User: An arginine on a helix of my target, the AAA domain protein from Leptospira interrogans, is cradled by an acidic loop of an 86-residue minibinder.

The target is: MIVVSIANQKGGEGKTTTSLNLSMGLARRGKKTLLVDIDPQANSTGIFTNPESLEKSMHGVFNSRMTIKEIMIETRQPDLFLAPSKMNLAEVETLSGSSVDAPYILRDSLQGLEGIDFCIIDCPPSLSIFTINALVGSNYVLIPLQAEKFSVDGIVGLQQTITSIKKE

The starting binder is: QRRRYRRQVERWIRELRREARRQRRLRGFDDDDDDVEGIFHLLLDADGNVVGGFPFPAEDVDPLPDFDEDEDPEWVRRIVDAFLRL

Computed backbone of the complex, before any changes:
Amino acid sequence: MIVVSIANQKGGEGKTTTSLNLSMGLARRGKKTLLVDIDPQANSTGIFTNPESLEKSMHGVFNSRMTIKEIMIETRQPDLFLAPSKMNLAEVETLSGSSVDAPYILRDSLQGLEGIDFCIIDCPPSLSIFTINALVGSNYVLIPLQAEKFSVDGIVGLQQTITSIKKE
Amino acid sequence: QRRRYRRQVERWIRELRREARRQRRLRGFDDDDDDVEGIFHLLLDADGNVVGGFPFPAEDVDPLPDFDEDEDPEWVRRIVDAFLRL
């Protein structure tokens, strides 16, 4: 399984657009693709379903109560699956910030997953614990950027965060 | 080093913009020196090193994928093709 995080800088744009289109494009090529939404705003999830109508979401995964397989849903696109988010994910950020295992929850949850070729992670727009989980669990990071408005500081900061995680 | 990494990223961004302008000219667009707009993509590996760039801009920050469309946009095809080679 190849894991790709979609992350941007402060004020970055194109994250959700990139996540959706890449996931769709891989699935259209016959690759079993899981889109993981870890943004409490749930913009990716909202394309497929009403997030607030869901009983099971990434909240249960970050709370260590559910597996990704238990929460993932089929989409109307063949070979595309969704691990959905909803607003209550923000509650876990407050609770999990003090645990030594908190950075590794998503990686460990993905390791048990079978039958998926690509995992695309739609990160929140900040360097929260959710983004840290995505970076720890990813083989690649794809950064959407506006070339004329882009600040190199955002990428440097992201790389420094990745380097810090690897030293631990 | 922070300064070395910063210069590497700056070189990638400059080359990305230059290549985007070349691609637009090859397609017959009348590009001014400030016409390279849209969302571009930079690829990092697990260590945070820049390993690729995609000079084909996403047309809009907000379009939903078209589930009924037979073809992906060029920027999508380019990124998908790159990941399929991994």
């Amino acid at each position: 399984m190849i894991v790709v995080s979609i992350a941007n800088q402060k004020g970055g744009e194109g994250k959700t657009t990139t996540s959706l289109n890449l996931s769709m494009g891989l699935a259209r090529r016959g690759k079993k693709t899981l889109l993981v939404d870890i943004d409490p705003q749930a913009n990716s999830t909202g394309i497929f379903t009403n997030p607030e109508s869901l009983e099971k979401s990434m909240h249960g995964v970050f709370n260590s109560r559910m597996t990704i397989k238990e929460i993932m849903i089929e989409t109307r696109q063949p070979d595309l699956f969704l691990a959905p988010s909803k607003m209550n994910l923000a509650e876990v950020e407050t609770l999990s910030g003090s645990s030594v295992d908190a950075p590794y929850i998503l990686r460990d949850s993905l390791q048990g997953l079978e039958g998926i070729d690509f995992c695309i992670i739609d990160c929140p727009p900040s360097l929260s614990i959710f983004t840290i989980n995505a970076l720890v669990g990813s083989n690649y990071v794809l950064i959407p950027l506006q070339a004329e408005k882009f600040s190199v500081d955002g990428i440097v900061g992201l790389q420094q965060t990745i380097t810090s995680i690897k030293k631990e | 080093q922070r300064r070395r990494y910063r210069r590497q990223v700056e070189r990638w961004i400059r080359e990305l913009r230059r290549e985007a302008r070349r691609q637009r000219r090859l397609r017959g667009f009348d590009d001014d020196d400030d016409d390279v707009e849209g969302i571009f993509h930079l690829l990092l590996d697990a260590d945070g090193n820049v390993v690729g760039g995609f000079p084909f801009p996403a047309e809009d920050v907000d379009p939903l994928p078209d589930f009924d469309e037979d073809e992906d946009p060029e920027w999508v095809r380019r990124i998908v093709d790159a990941f399929l080679r991994l």

What holds them together?

Advisor: That arginine is target R28, which forms a salt bridge with binder D72. The binder's first strand also pairs with the target's backbone along V141 to L145, flanked by binder helices. All structures and outcomes here are computed, and none has been checked by experiment. Each mutant builds on the running best, initially this design, and only improvements carry forward.

User: Binder R6 touches target V152 and forms a salt bridge with D153, while binder H41 hydrogen-bonds to target T18. What do R6Q and H41M do?

Advisor: They are predicted to leave binding about the same. Both polar links go, but Q6 touches target V152 and V156, and M41 keeps the packing on target T18, L142 and P144, which may compensate.

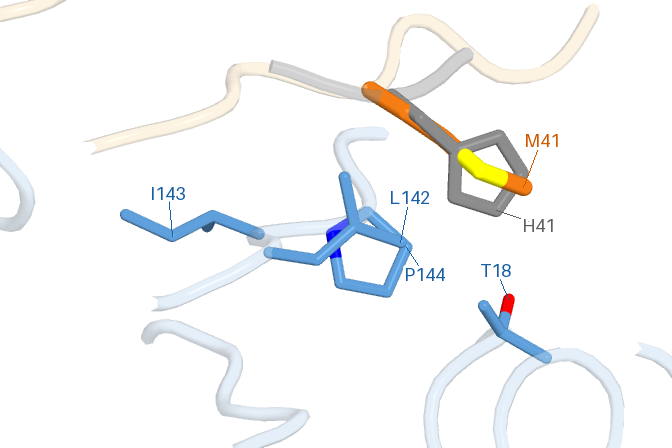
H41M, with the old side chain gray, the new one orange, and target T18, L142, I143 and P144 blue. Dashes in these pictures mark polar contacts in a single prediction; the description keeps to bonds found in a majority of the models.

User: Binder P63 rests on target T17. What about P63H?

Advisor: The change is predicted to be harmless. H63 trades that contact for a backbone hydrogen bond to target N21, apparently an even exchange.

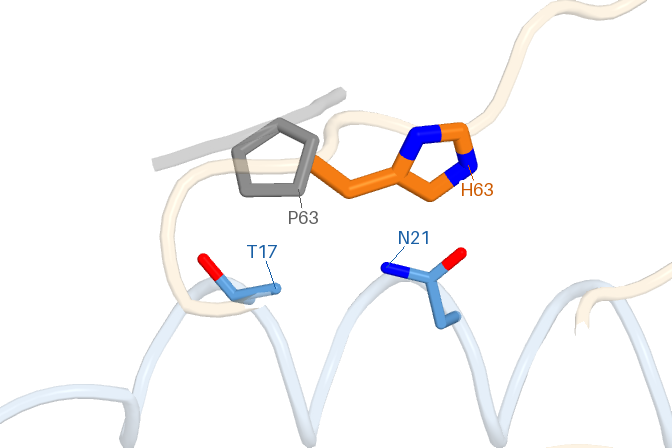
P63H beside target T17 and N21.

User: Suppose P63Y comes with I13N, in the first helix, where I13 meets target L145 and F150?

Advisor: Predicted binding hardly moves. N13 has no steady contact, while Y63 lies against target N21 and bonds to it through the backbone. Gains may offset the lost hydrophobic packing.

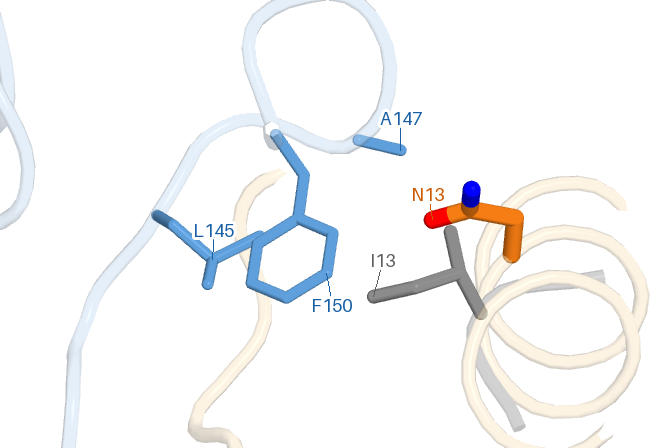
I13N with target L145, A147 and F150.

User: G38, in the binder's first strand, only grazes target L145, Q146 and A147. How does G38F fare?

Advisor: It is predicted to strengthen binding and becomes the running best. F38 makes a backbone hydrogen bond with target A147, and binder R2 and Y5 gain polar links to target D153 and T163, respectively. Replacing flexible glycine with a strand-favoring residue probably extends the pairing, since the ring itself shows no steady packing.

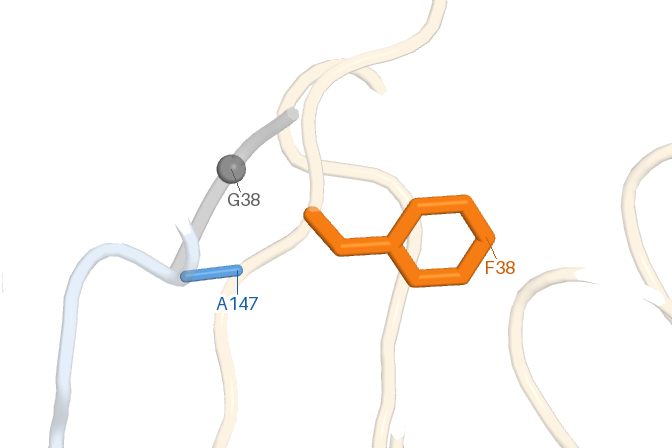
G38F next to target A147.

User: Binder R17 brushes target A147 and F150, and binder F40 covers target L145 and A147. What happens with R17Q and F40L?

Advisor: This pair is predicted to weaken binding. Q17 touches target A147, and L40 keeps the backbone bond to target L145 but stops packing against it. Leucine may cover this patch less well than a ring, though either change could be responsible.

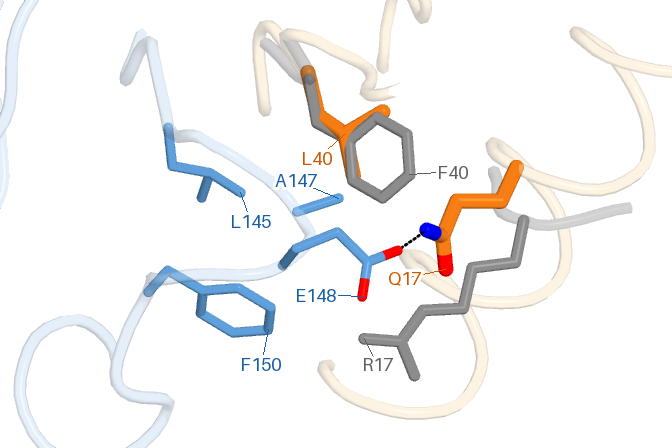
F40L and R17Q with target L145, A147, E148 and F150.

User: And F40L with L44Y? Binder L44 pairs with the backbone of target V141 and leans on I143.

Advisor: The prediction is much weaker binding. Y44 keeps those contacts and reaches target Q159 and I162, but the binder's first helix loses packing on target V152 and V156, and L40 again loses it on target L145. The bulky tyrosine may displace that helix, although it is not tested alone.

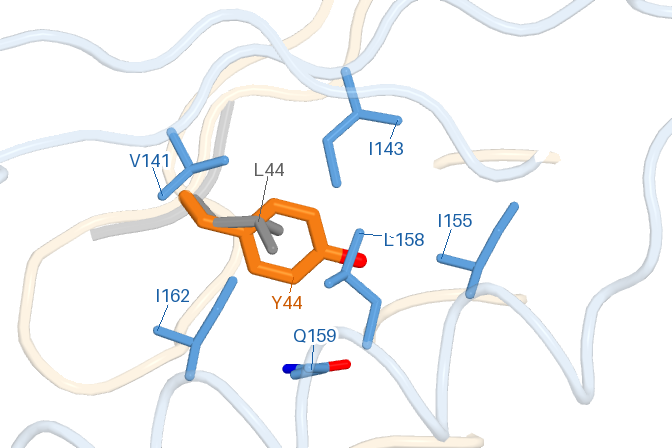
L44Y among target V141, I143, I155, Q159 and I162.

User: In the binder's long loop, L64 contacts target I47. What does L64D do?

Advisor: It is predicted to be neutral. D64 only skims target L20, N21 and I47, suggesting that the leucine's contact contributes little.

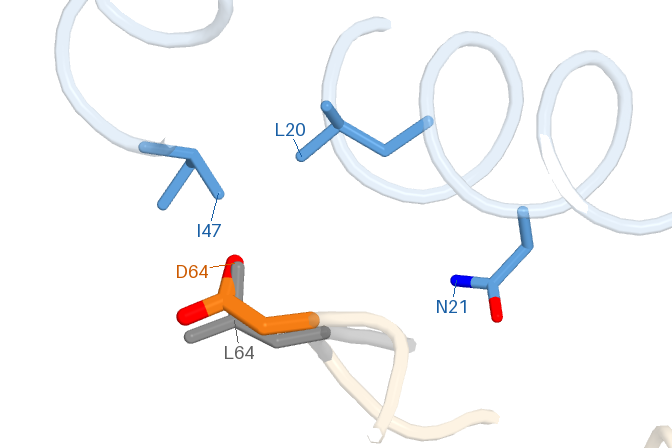
L64D near target L20, N21 and I47.

User: What about L44V alone, where the leucine lies on target I143?

Advisor: No real shift in binding is predicted. V44 loses that packing but retains the backbone bond to target V141, which may matter more here.

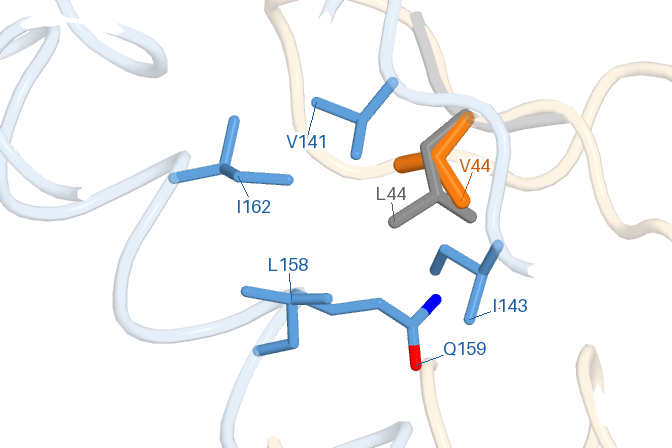
L44V with target V141, I143 and I162.

User: How about L64F, beside target I47, with D72A, at the salt bridge to target R28?

Advisor: Together they are predicted to be harmless. F64 touches target L20 as well as I47, while A72 scarcely reaches target R28. Either the bridge is dispensable or the added packing makes up for it.

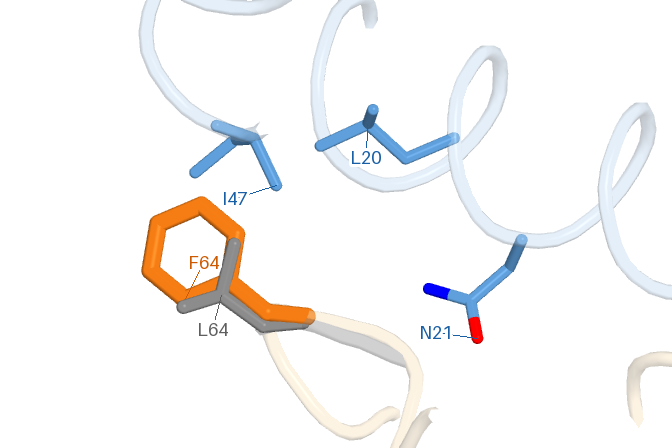
L64F beside target L20, N21 and I47.

User: Binder H41 sits on target T18, L142 and P144, and binder L44 on target I143. What if H41Y joins L44V?

Advisor: This mutant is predicted to be helpful, and both changes join G38F in the running best. Y41 keeps histidine's contacts, including the hydrogen bond to target T18, and V44 touches target I143 and I162. Since L44V alone is neutral, H41Y probably supplies the gain, by itself or in combination. Its larger ring may fill this partly polar surface better.

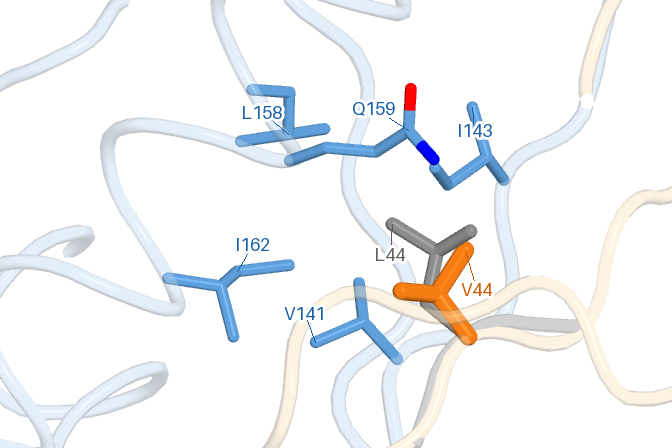
L44V amid target V141, I143, L158, Q159 and I162.

User: F54, in the binder's second strand, now has no steady target contact. What comes of F54W?

Advisor: Binding is predicted to stay level. W54 only grazes target L142, probably too lightly to matter.

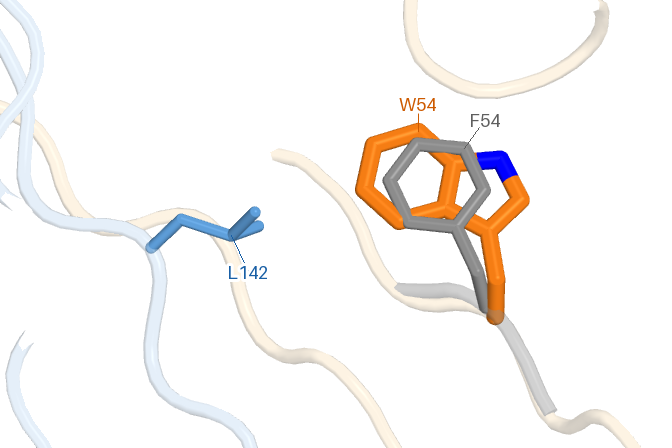
F54W near target L142.

User: Binder F40 lies on target L145 and A147, and binder V50 hardly reaches target Q159. What about F40Y with V50I?

Advisor: They are predicted to make little difference. Y40 keeps its contacts and adds target F150, while I50 stays peripheral. Either ring seems to suit this patch.

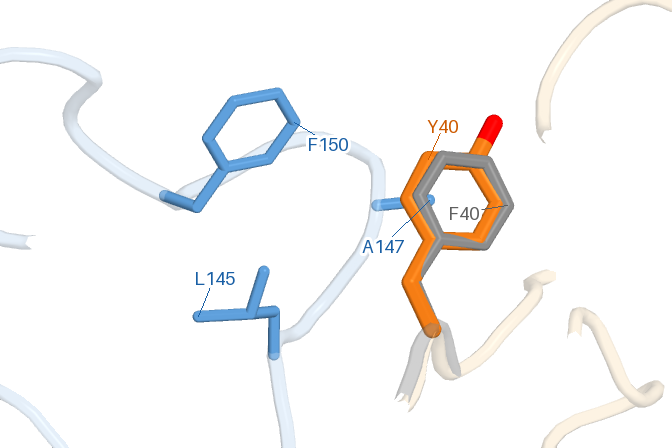
F40Y with target L145, A147 and F150.

User: And V50I with P63K, where the proline's backbone now bonds to target N21?

Advisor: The predicted effect is negligible. I50 remains marginal and K63 keeps the bond, which presumably needs no particular side chain.

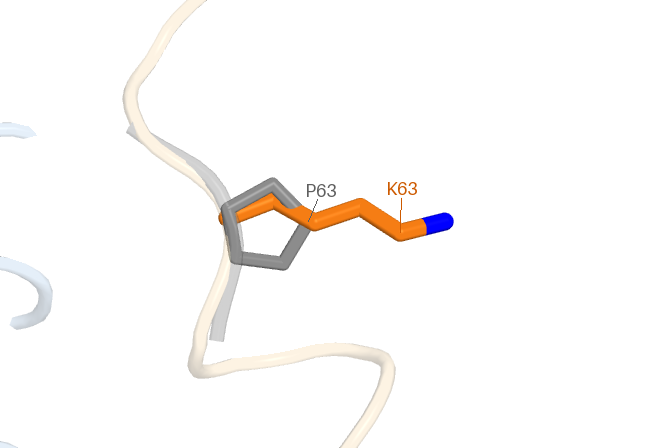
P63K, with no target residue close enough to draw.

User: F83, in the binder's third helix, nestles against target V4, L22, L26 and F118. How does F83L do?

Advisor: It is predicted to be harmless, although L83 only brushes target V4, L26 and F118. Binder L84 picks up target L26, but the contacts do not fully explain the tolerance.

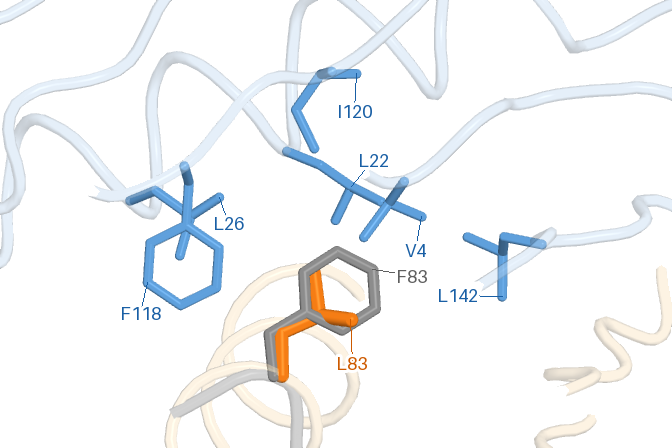
F83L among target V4, L22, L26 and F118.

User: Binder D62 makes glancing contact with target T17. What about D62L?

Advisor: Predicted binding is essentially unchanged. L62 skims target E13, G14 and T17, probably burying too little surface to help.

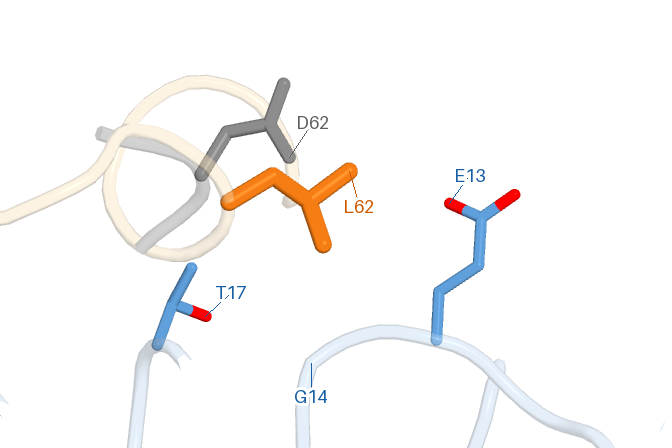
D62L near target E13, G14 and T17.

User: Binder I39 touches target L145 and Q146, next to binder F40 on target L145 and A147. What do I39F and F40Y do?

Advisor: They are predicted to be harmful. Local contacts persist and Y40 adds target F150, but backbone bonds from binder V61 and P63 are lost or rearranged, and binder W75 leaves target L22. F40Y is tolerated alongside V50I, so bulk at 39, or the combination, may shift the binder.

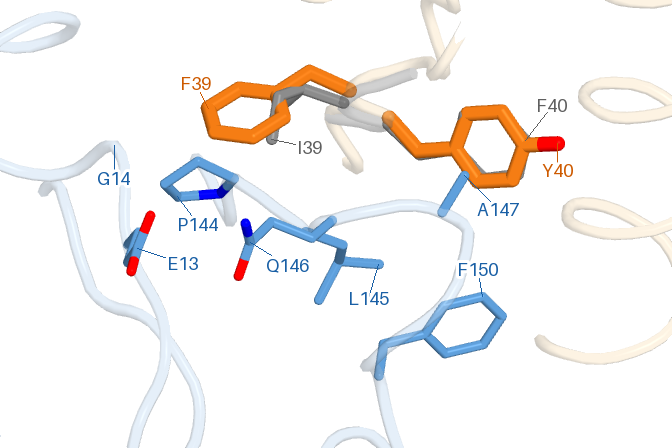
I39F and F40Y with target P144, L145, Q146, A147 and F150.

User: Binder L84 rests against target R29, K31 and F118, while binder R17 grazes target A147 and F150. What about R17I with L84H?

Advisor: Weaker binding is predicted. I17 has no steady contact, and H84 loses target F118 and barely reaches R29 and K31. Polar histidine may suit this hydrophobic edge poorly, but both mutants that replace R17 fare worse, so the cause stays open.

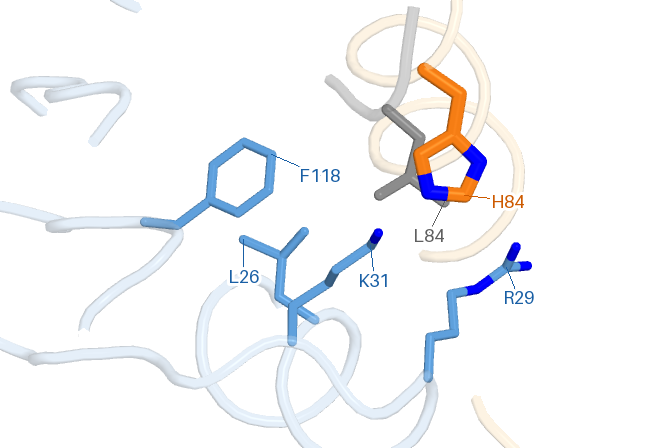
L84H with target L26, R29, K31 and F118.

User: Which design is best overall?

Advisor: The one carrying G38F, H41Y and L44V, which is predicted to bind far better than the start, with a confidently modelled interface.

Its sequence is: QRRRYRRQVERWIRELRREARRQRRLRGFDDDDDDVEFIFYLLVDADGNVVGGFPFPAEDVDPLPDFDEDEDPEWVRRIVDAFLRL

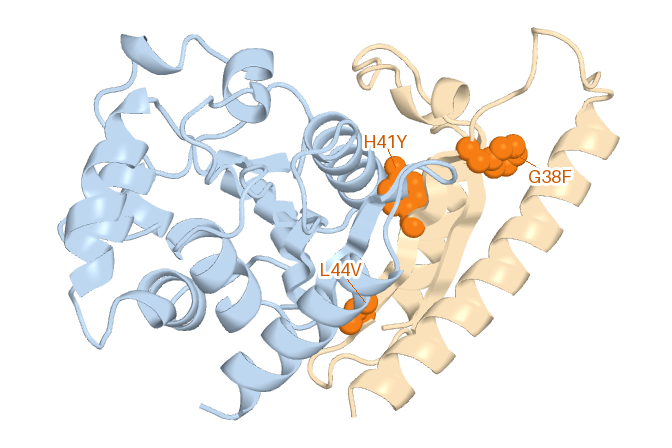
The final complex, with the target pale blue, the binder pale orange, and the side chains from G38F, H41Y and L44V as orange spheres.

User: What does this target want from a binder?

Advisor: The predictions favor a binder strand, positions 38 to 44, paired with the target's backbone from V141 to A147. Along it they favor phenylalanine over glycine at 38, isoleucine at 39, an aromatic ring at 40, tyrosine at 41 to pack and hydrogen-bond at target T18, and valine or leucine at 44.

Around that strand, the best model sets binder Y5, V9 and I13 against the target's F150 to Q160 stretch, and hydrophobic binder I79, V80, F83 and L84 against the patch around target L22, L26 and F118. Even so, binder positions 13 and 83 tolerate the changes tried, as do 62 to 64 and 72, the partner of target R28.

The predictions argue against large rings at binder 39 or 44, leucine at 40, histidine at 84 and replacing R17, though each of those warnings comes from paired changes.